# Editing an antibody Fv against ribonuclease P protein component

Target, ribonuclease P protein component: METLKGKEIKNILSQPLPKVKTKTFIAIFKGNNLGFPRFAFIVSKKLSKKAVERNRAKRLLKEAIRKEYQFFENLSFDIVFIGRKFILNSKLQDVLKDIETFLKTLREKDEKIFNKSD

Starting Fv, numbered sequentially along each chain: VH: DVQLQESGPSLVKPSQTLSLTCSVTGDSIVFHSWSWIRKFPGNRLEYMGYVRFIYPPVYNPSLKSRISITRDTSKNQYYLDLNSVTTEDTATYYCANQGGEYWGQGTLVTVSA VL: DIVLTQSPATLSVTPGNSVSLSCRASQSIDNLLHWYQQKSHESPRLLIKFASTRASGIPSRFSGSGSGTDFTLSINSVETEDFGMYFCQQIYSEHHTFGGGTKLEIK

Predicted starting complex, target first:
């Protein structure tokens, strides 16, 4: 699983890119030229001042993506996942459900563009 | 394992549209990016463009007025349409994934009166 | 457009010797360059991705180096199956481009 660097993250966050909001995270994404995805996982101090809680939230996001990687591995996207307050009291299954919602949203967006191009 | 196979005519007349199909097996085409590349006589490769998930296709600027790359996810196929061909479009045409790991065998298309 | 200039156009080598192939970009492309091999009547084969990473199944005698504008493909102890065309490709811009190729042939 490839990760974004600070410069690349800053570039993505500075643009008016599409967002998908779920209960446990916000996902911001941008096309890349690489043939595979790159990820960043952000849990801000505004969400929790306790490093233990922030690190747990990051681990939940990373583990959820790792378990569902087969659905991401061929995407040419840079994706920034931002933890939301709800993730602090969530279990892995809650985040996995939101990953499913994210993927469904992407498929619906693609179908809308595909039908327009037909 | 992912496999790609080009199909279409081997001979096209000038001014006609060249239409090729890439059939993909072993994985769904939905999340991937898929390219068309051609090799001219004399061993020069030209990247023609690619179709991708969610975003619009990207085309070679020199072909942009004549090229269309589309897909049909229900058939697991993607397509090349090249309009107003000339003898200079004679080449071996390849389909490939964007990362270059998987290629079709290639199909020679001759443009001749 | 980003132009990739490959040199030499033809490189003659005796099997067992080592060679280096050059690809020069018209502007900095970071490490966003791939190397392909294409033998007669075959499809291109990915050798090196991102300037220096060997693709799956590629023998260790192939290696890539460079960043920015100057890139090198090295083949240590050339084998008879290595003869053919070699192309570089940049993926820095949305429109990917290929170099003109280097023909590796038996001396």

All structures and binding outcomes here are computed predictions rather than measurements.

## Heavy-chain D27→E + Y55→F + light-chain F50→M

What's the predicted effect of these edits on binding?

Result: Positive, and all three carry forward. Heavy-chain Y55 hydrogen-bonds to the target's G31 backbone and lies against G31 and F77. Phenylalanine gives up that bond but also reaches target F29 and K30, suggesting that this patch suits a nonpolar ring. Light-chain M50 still meets target F36, and heavy-chain E27 still only grazes target N74. No single edit can take the credit.

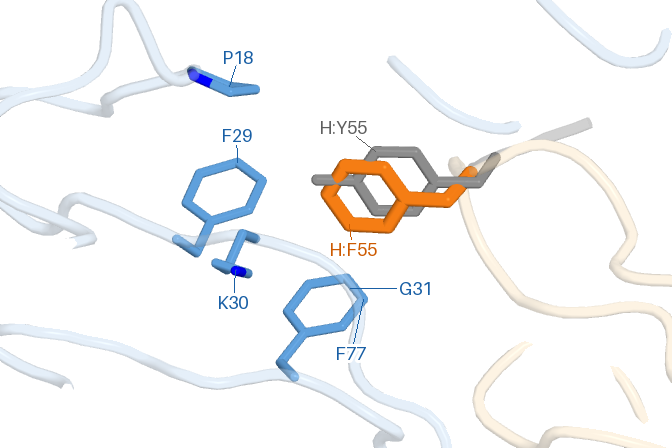
Heavy-chain Y55→F, old side chain gray and new orange, with target P18, F29, K30, G31 and F77 in blue. Each close-up shows one of several predicted models, with close polar atoms joined by dashes; the text goes by what most predictions agree on, which may be fewer bonds.

## Heavy-chain F55→Q

Is this design expected to keep, gain or lose binding?

Result: Likely to lose a great deal. Phenylalanine covers target F29, K30, G31 and F77, whereas glutamine retains only F77. A flexible amide seems a poor substitute for the broad ring.

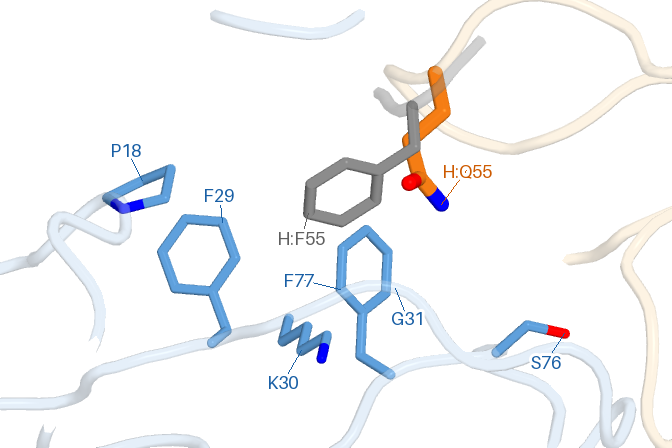
Heavy-chain F55→Q with target F29, K30, G31 and F77.

## Heavy-chain R52→W + F53→Y + light-chain S93→E

Would swapping the running best for this design improve predicted binding?

Result: No, a large setback. Before the edits, heavy-chain R52 and light-chain S93 hydrogen-bond to target N32 and N33 respectively, and heavy-chain F53 nestles against target L75, F77 and L106. The edited Fv cannot be placed reliably, so the cause is unresolved.

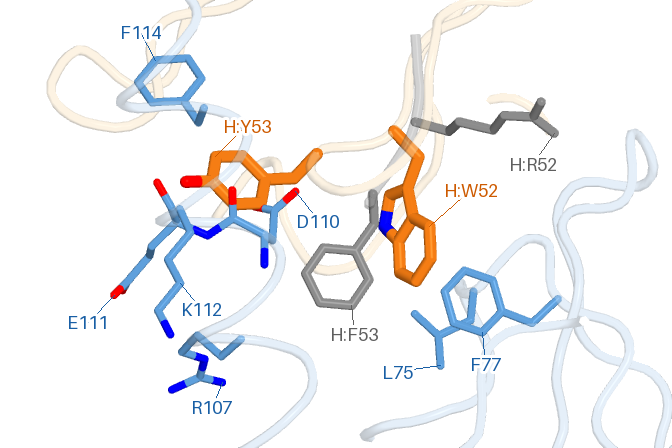
Heavy-chain R52→W + F53→Y, overlaid on the earlier pose, with target L75, F77, R107 and D110.

## Heavy-chain F55→S

Relative to the running best, would this edit be expected to raise or lower binding?

Result: Lower it sharply, most likely. No dependable binding position emerges. Serine is probably too small and polar to replace the ring against target F29 and F77.

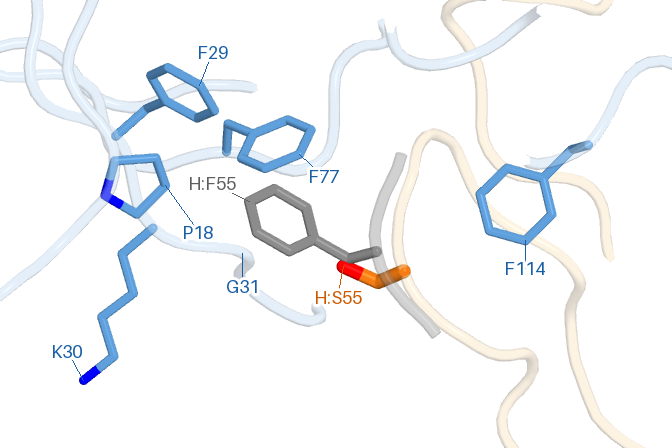
Heavy-chain F55→S with target F29, K30, G31 and F77.

## Heavy-chain Q98→Y

Following this edit, how does the binder compare with the running best?

Result: It is predicted to bind far worse. Glutamine lies along target N33, L34 and G35, hydrogen-bonding to that loop's backbone and to target S76. With tyrosine the complex is uncertain; the ring may be too bulky here.

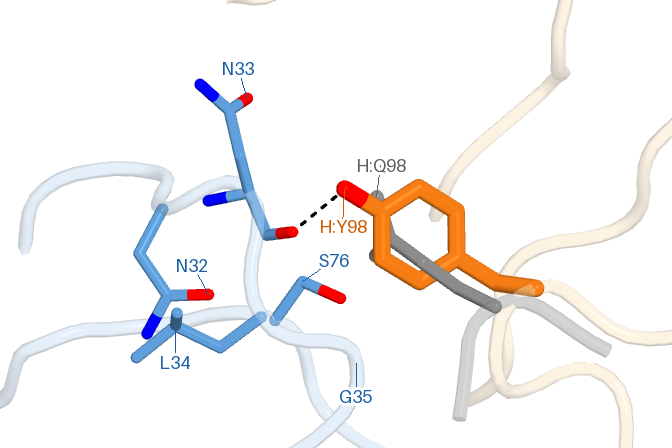
Heavy-chain Q98→Y with target N33, L34, G35 and S76.

## Heavy-chain Q98→L

What does this edit do to modelled binding?

Result: Positive, so it joins the running best. Leucine keeps contact with target N33, L34 and G35 without any of glutamine's hydrogen bonds. A compact nonpolar fit apparently outweighs those bonds, perhaps because burying an amide means stripping away its water.

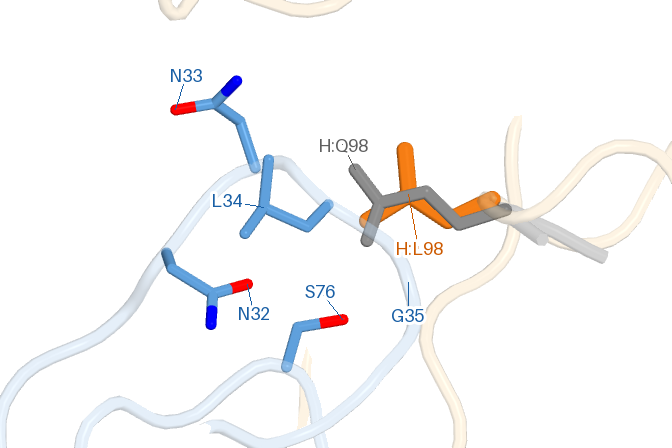
Heavy-chain Q98→L with target N33, L34, G35 and S76.

## Heavy-chain F31→M + H32→Q + I54→L

Should we expect this design to keep, gain or lose binding?

Result: Likely to keep it, and the running best stands. Heavy-chain M31 preserves contact with target L75 and R107, as does heavy-chain Q32 with target N74. Heavy-chain L54 adds target F29, while heavy-chain S33 loses its hydrogen bond to target S76. The edits may be individually neutral or may offset one another.

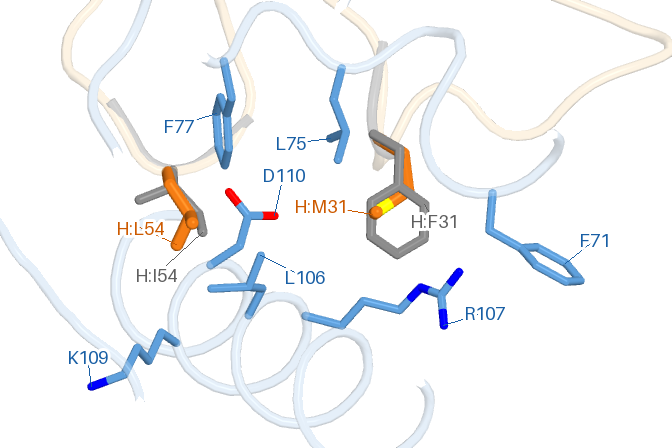
Heavy-chain F31→M + I54→L with target L75, F77, L106, R107 and D110.

## Heavy-chain P57→R

Would adopting this edit improve predicted binding?

Result: No, it's a lateral change and is not kept. Neither proline nor arginine touches the target consistently, which probably explains why such different side chains are tolerated.

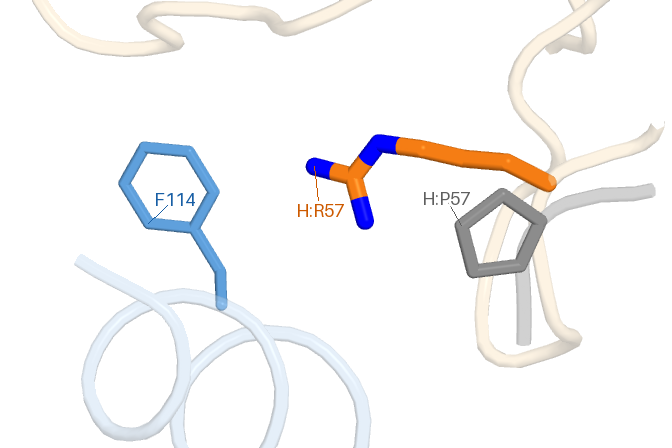
Heavy-chain P57→R with target F114.

## Heavy-chain L98→F

Is this edit expected to raise or lower binding relative to the running best?

Result: Most likely lower it, by a wide margin. Phenylalanine touches target N33, L34 and G35 as leucine does, but heavy-chain S33 loses its bond to target S76, and heavy-chain Y50 loses contact with target N33. Together with the tyrosine result, this suggests that a ring here disturbs the surrounding fit.

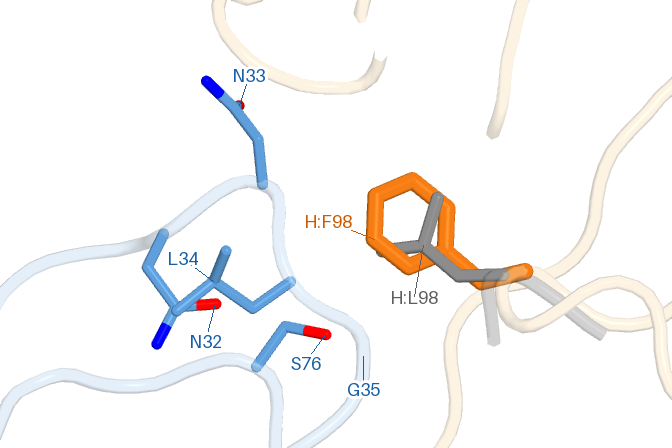
Heavy-chain L98→F with target N33, L34, G35 and S76.

## Heavy-chain F53→L

After this edit, how does binding compare with the running best?

Result: It is predicted to be better, and the edit carries forward. Leucine keeps target L75, F77, L106 and D110 but releases R107. Heavy-chain I54 gains target F29, heavy-chain Y50 hydrogen-bonds to the target's N32 backbone, and heavy-chain F31 shifts its packing from target L75 to L103. The smaller side chain may let its neighbours settle more snugly.

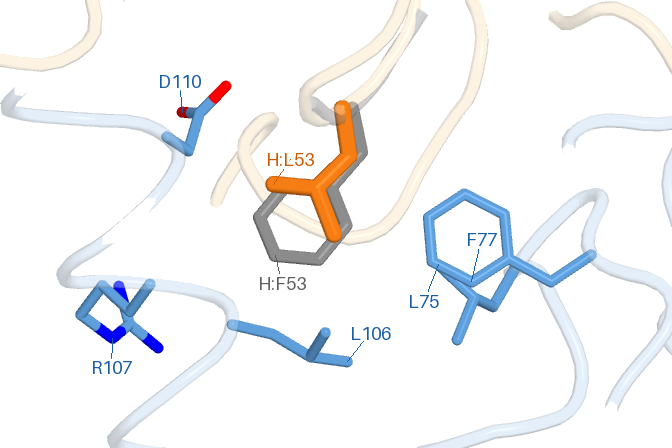
Heavy-chain F53→L with target L75, F77, L106, R107 and D110.

## Heavy-chain I54→L

What's the computed effect on binding?

Result: Negative. Leucine trades isoleucine's contact with target I113 for F77, and heavy-chain Y50 loses its bond to target N32. Branching seems to matter in this setting. The earlier neutral design containing this edit had other changes and still carried heavy-chain F53.

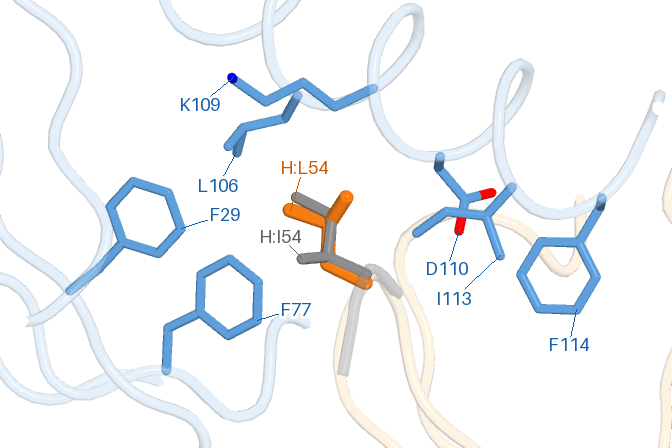
Heavy-chain I54→L with target F29, F77, L106, D110 and I113.

## Heavy-chain I54→R

Is binding expected to be kept, gained or lost with this edit?

Result: A heavy loss is likely. Arginine keeps the backbone hydrogen bond to target D110 and touches P18 and F29, but abandons the packing against the target helix at L106, K109, D110 and I113. A long, charged side chain appears ill suited to isoleucine's niche.

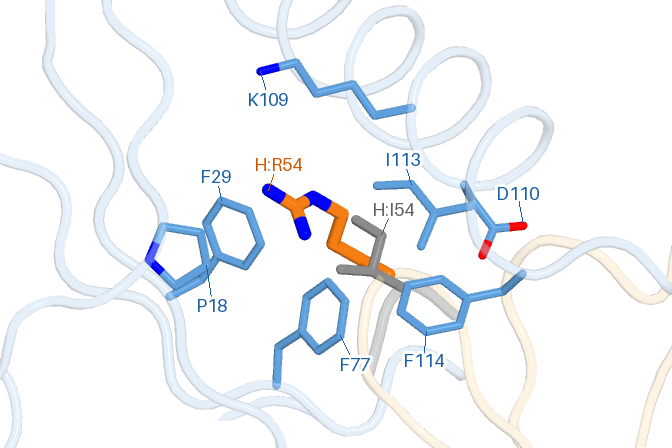
Heavy-chain I54→R with target P18, F29, K109, D110 and I113.

## Heavy-chain F55→L + N97→R + light-chain E94→L

Would replacing the running best with this design improve modelled binding?

Result: No, a major setback. Beforehand, heavy-chain F55 spans target P18, F29, K30, G31 and F77, while heavy-chain N97 and light-chain E94 merely brush the target. The new design has no trustworthy placement. Losing the ring is a plausible cause, but the other edits could contribute.

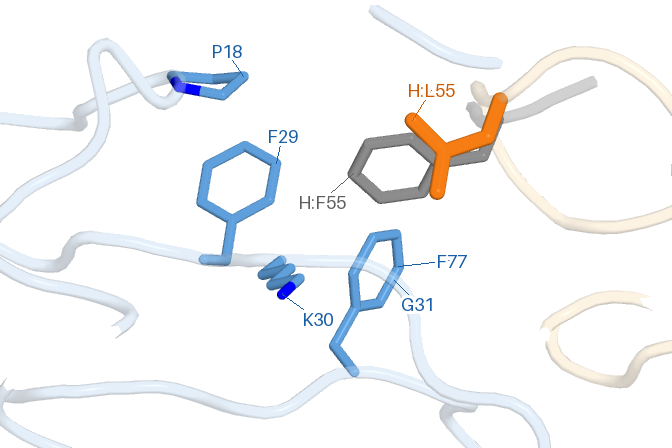
Heavy-chain F55→L with target P18, F29, K30, G31 and F77.

## Heavy-chain S28→T

Compared with the running best, should this edit raise or lower predicted binding?

Result: Neither; binding is likely unchanged, and serine stays. It only skims target R107, and threonine makes no lasting contact, so this position seems peripheral.

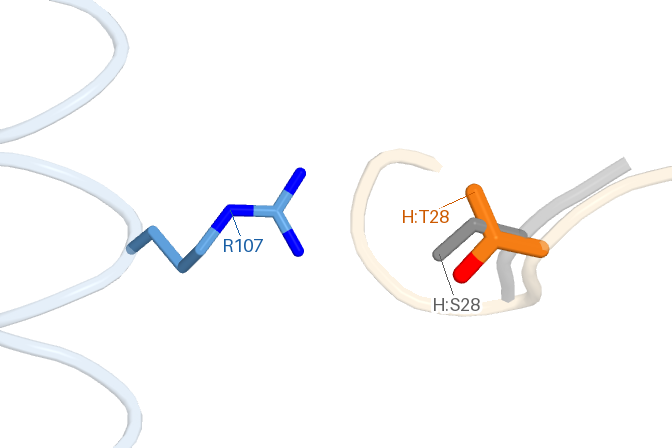
Heavy-chain S28→T with target R107.

## Heavy-chain L53→Y + light-chain M50→L + light-chain Y92→S

With these edits, how does the binder measure up to the running best?

Result: It is predicted to bind worse. Heavy-chain Y53 adds contact and a hydrogen bond with target R107, yet the neighbouring gains seen with leucine, at target L103, N32 and F29, disappear. Light-chain L50 still meets target F36, and light-chain S92 remains at the fringe of target N33. Renewed bulk at heavy-chain 53 may be responsible, though it is not isolated here.

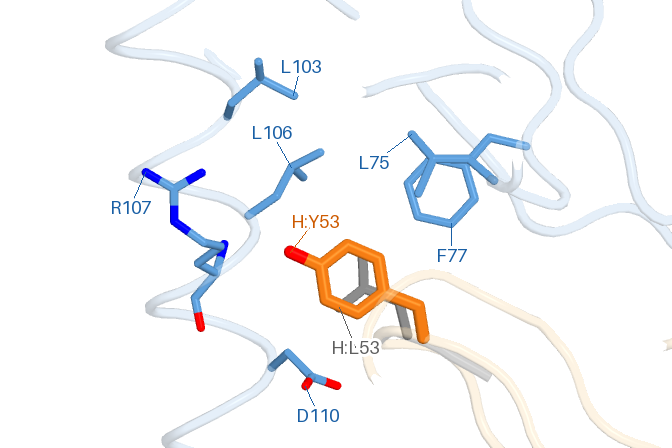
Heavy-chain L53→Y with target L75, F77, L103, L106 and R107.

## Heavy-chain L53→F + F55→Q + light-chain S93→K

What is the expected effect on binding?

Result: Negative, strongly so. Heavy-chain Q55 again holds only target F77, and heavy-chain F53 regains target R107 while neighbouring contacts with target F29, N32 and N33 vanish. Light-chain K93 keeps its backbone bond to target N33. Both heavy-chain substitutions are disfavoured in single-edit comparisons, so they probably drive the loss.

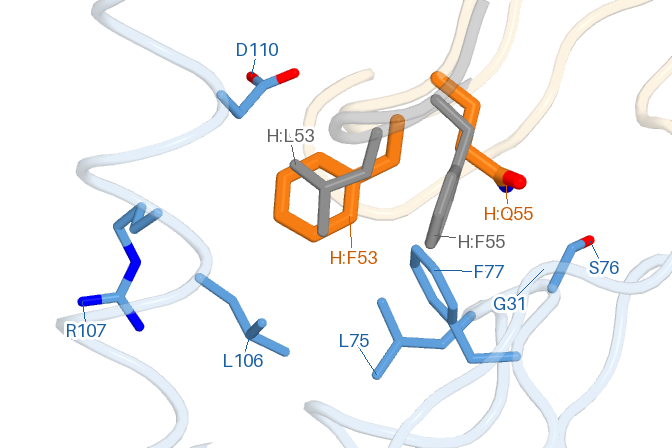
Heavy-chain L53→F + F55→Q with target G31, L75, F77, L106 and R107.

## Heavy-chain F31→Y + F55→S + light-chain I91→H

Is this design predicted to keep, gain or lose binding?

Result: Likely to lose it by a large margin. Heavy-chain Y31 gives up phenylalanine's backbone bond to target L75 and its packing against L103 and R107. Heavy-chain S55 scarcely reaches target G31. Light-chain H91 stays against target L34 but loses the backbone bond to N33. Serine at heavy-chain 55 is very damaging alone, so the cost of the other edits is unclear.

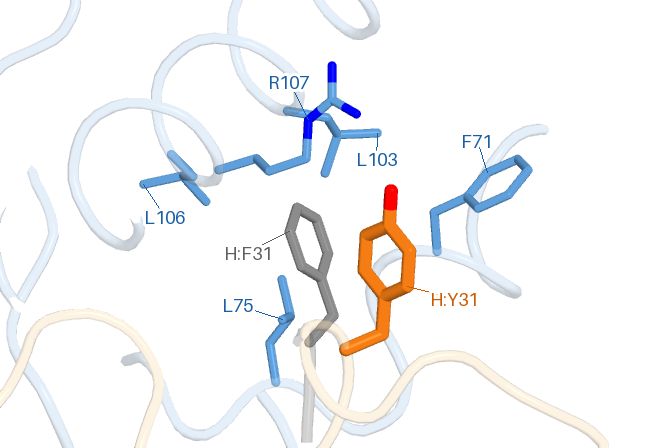
Heavy-chain F31→Y with target F71, L75, L103 and R107.

## What does this target want from a binder?

The best design overall carries heavy-chain D27→E + F53→L + Y55→F + Q98→L and light-chain F50→M. It is predicted to bind far better than the start, with a confidently modelled interface.

Its sequence: VH: DVQLQESGPSLVKPSQTLSLTCSVTGESIVFHSWSWIRKFPGNRLEYMGYVRLIFPPVYNPSLKSRISITRDTSKNQYYLDLNSVTTEDTATYYCANLGGEYWGQGTLVTVSA VL: DIVLTQSPATLSVTPGNSVSLSCRASQSIDNLLHWYQQKSHESPRLLIKMASTRASGIPSRFSGSGSGTDFTLSINSVETEDFGMYFCQQIYSEHHTFGGGTKLEIK

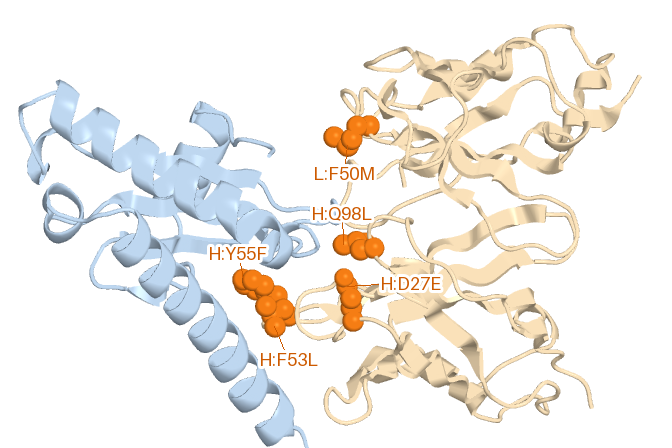
The final complex, target pale blue and binder pale orange, with side chains that differ from the start as orange spheres.

The predictions favor a hydrophobic run in heavy-chain CDR-H2: leucine at 53 against target L75, F77 and L106, isoleucine at 54 along the target helix from L106 to I113, and phenylalanine at 55 across target P18, F29 to G31 and F77. At heavy-chain 98, beside the target's N33 to G35 loop, they favor a medium-sized aliphatic side chain such as leucine.

Around these positions, the model retains heavy-chain F31 against target L103 and R107, a salt bridge from heavy-chain R71 to target D110, and hydrogen bonds from light-chain I91, S93 and H96 to target N33.

The predictions argue against glutamine or serine at heavy-chain 55, arginine at 54 and aromatic rings at 98. Less strongly, they disfavor rings at heavy-chain 53, and leucine at 54 once 53 is leucine. The edits at heavy-chain 28 and 57, which have little or no target contact, offer no predicted gain.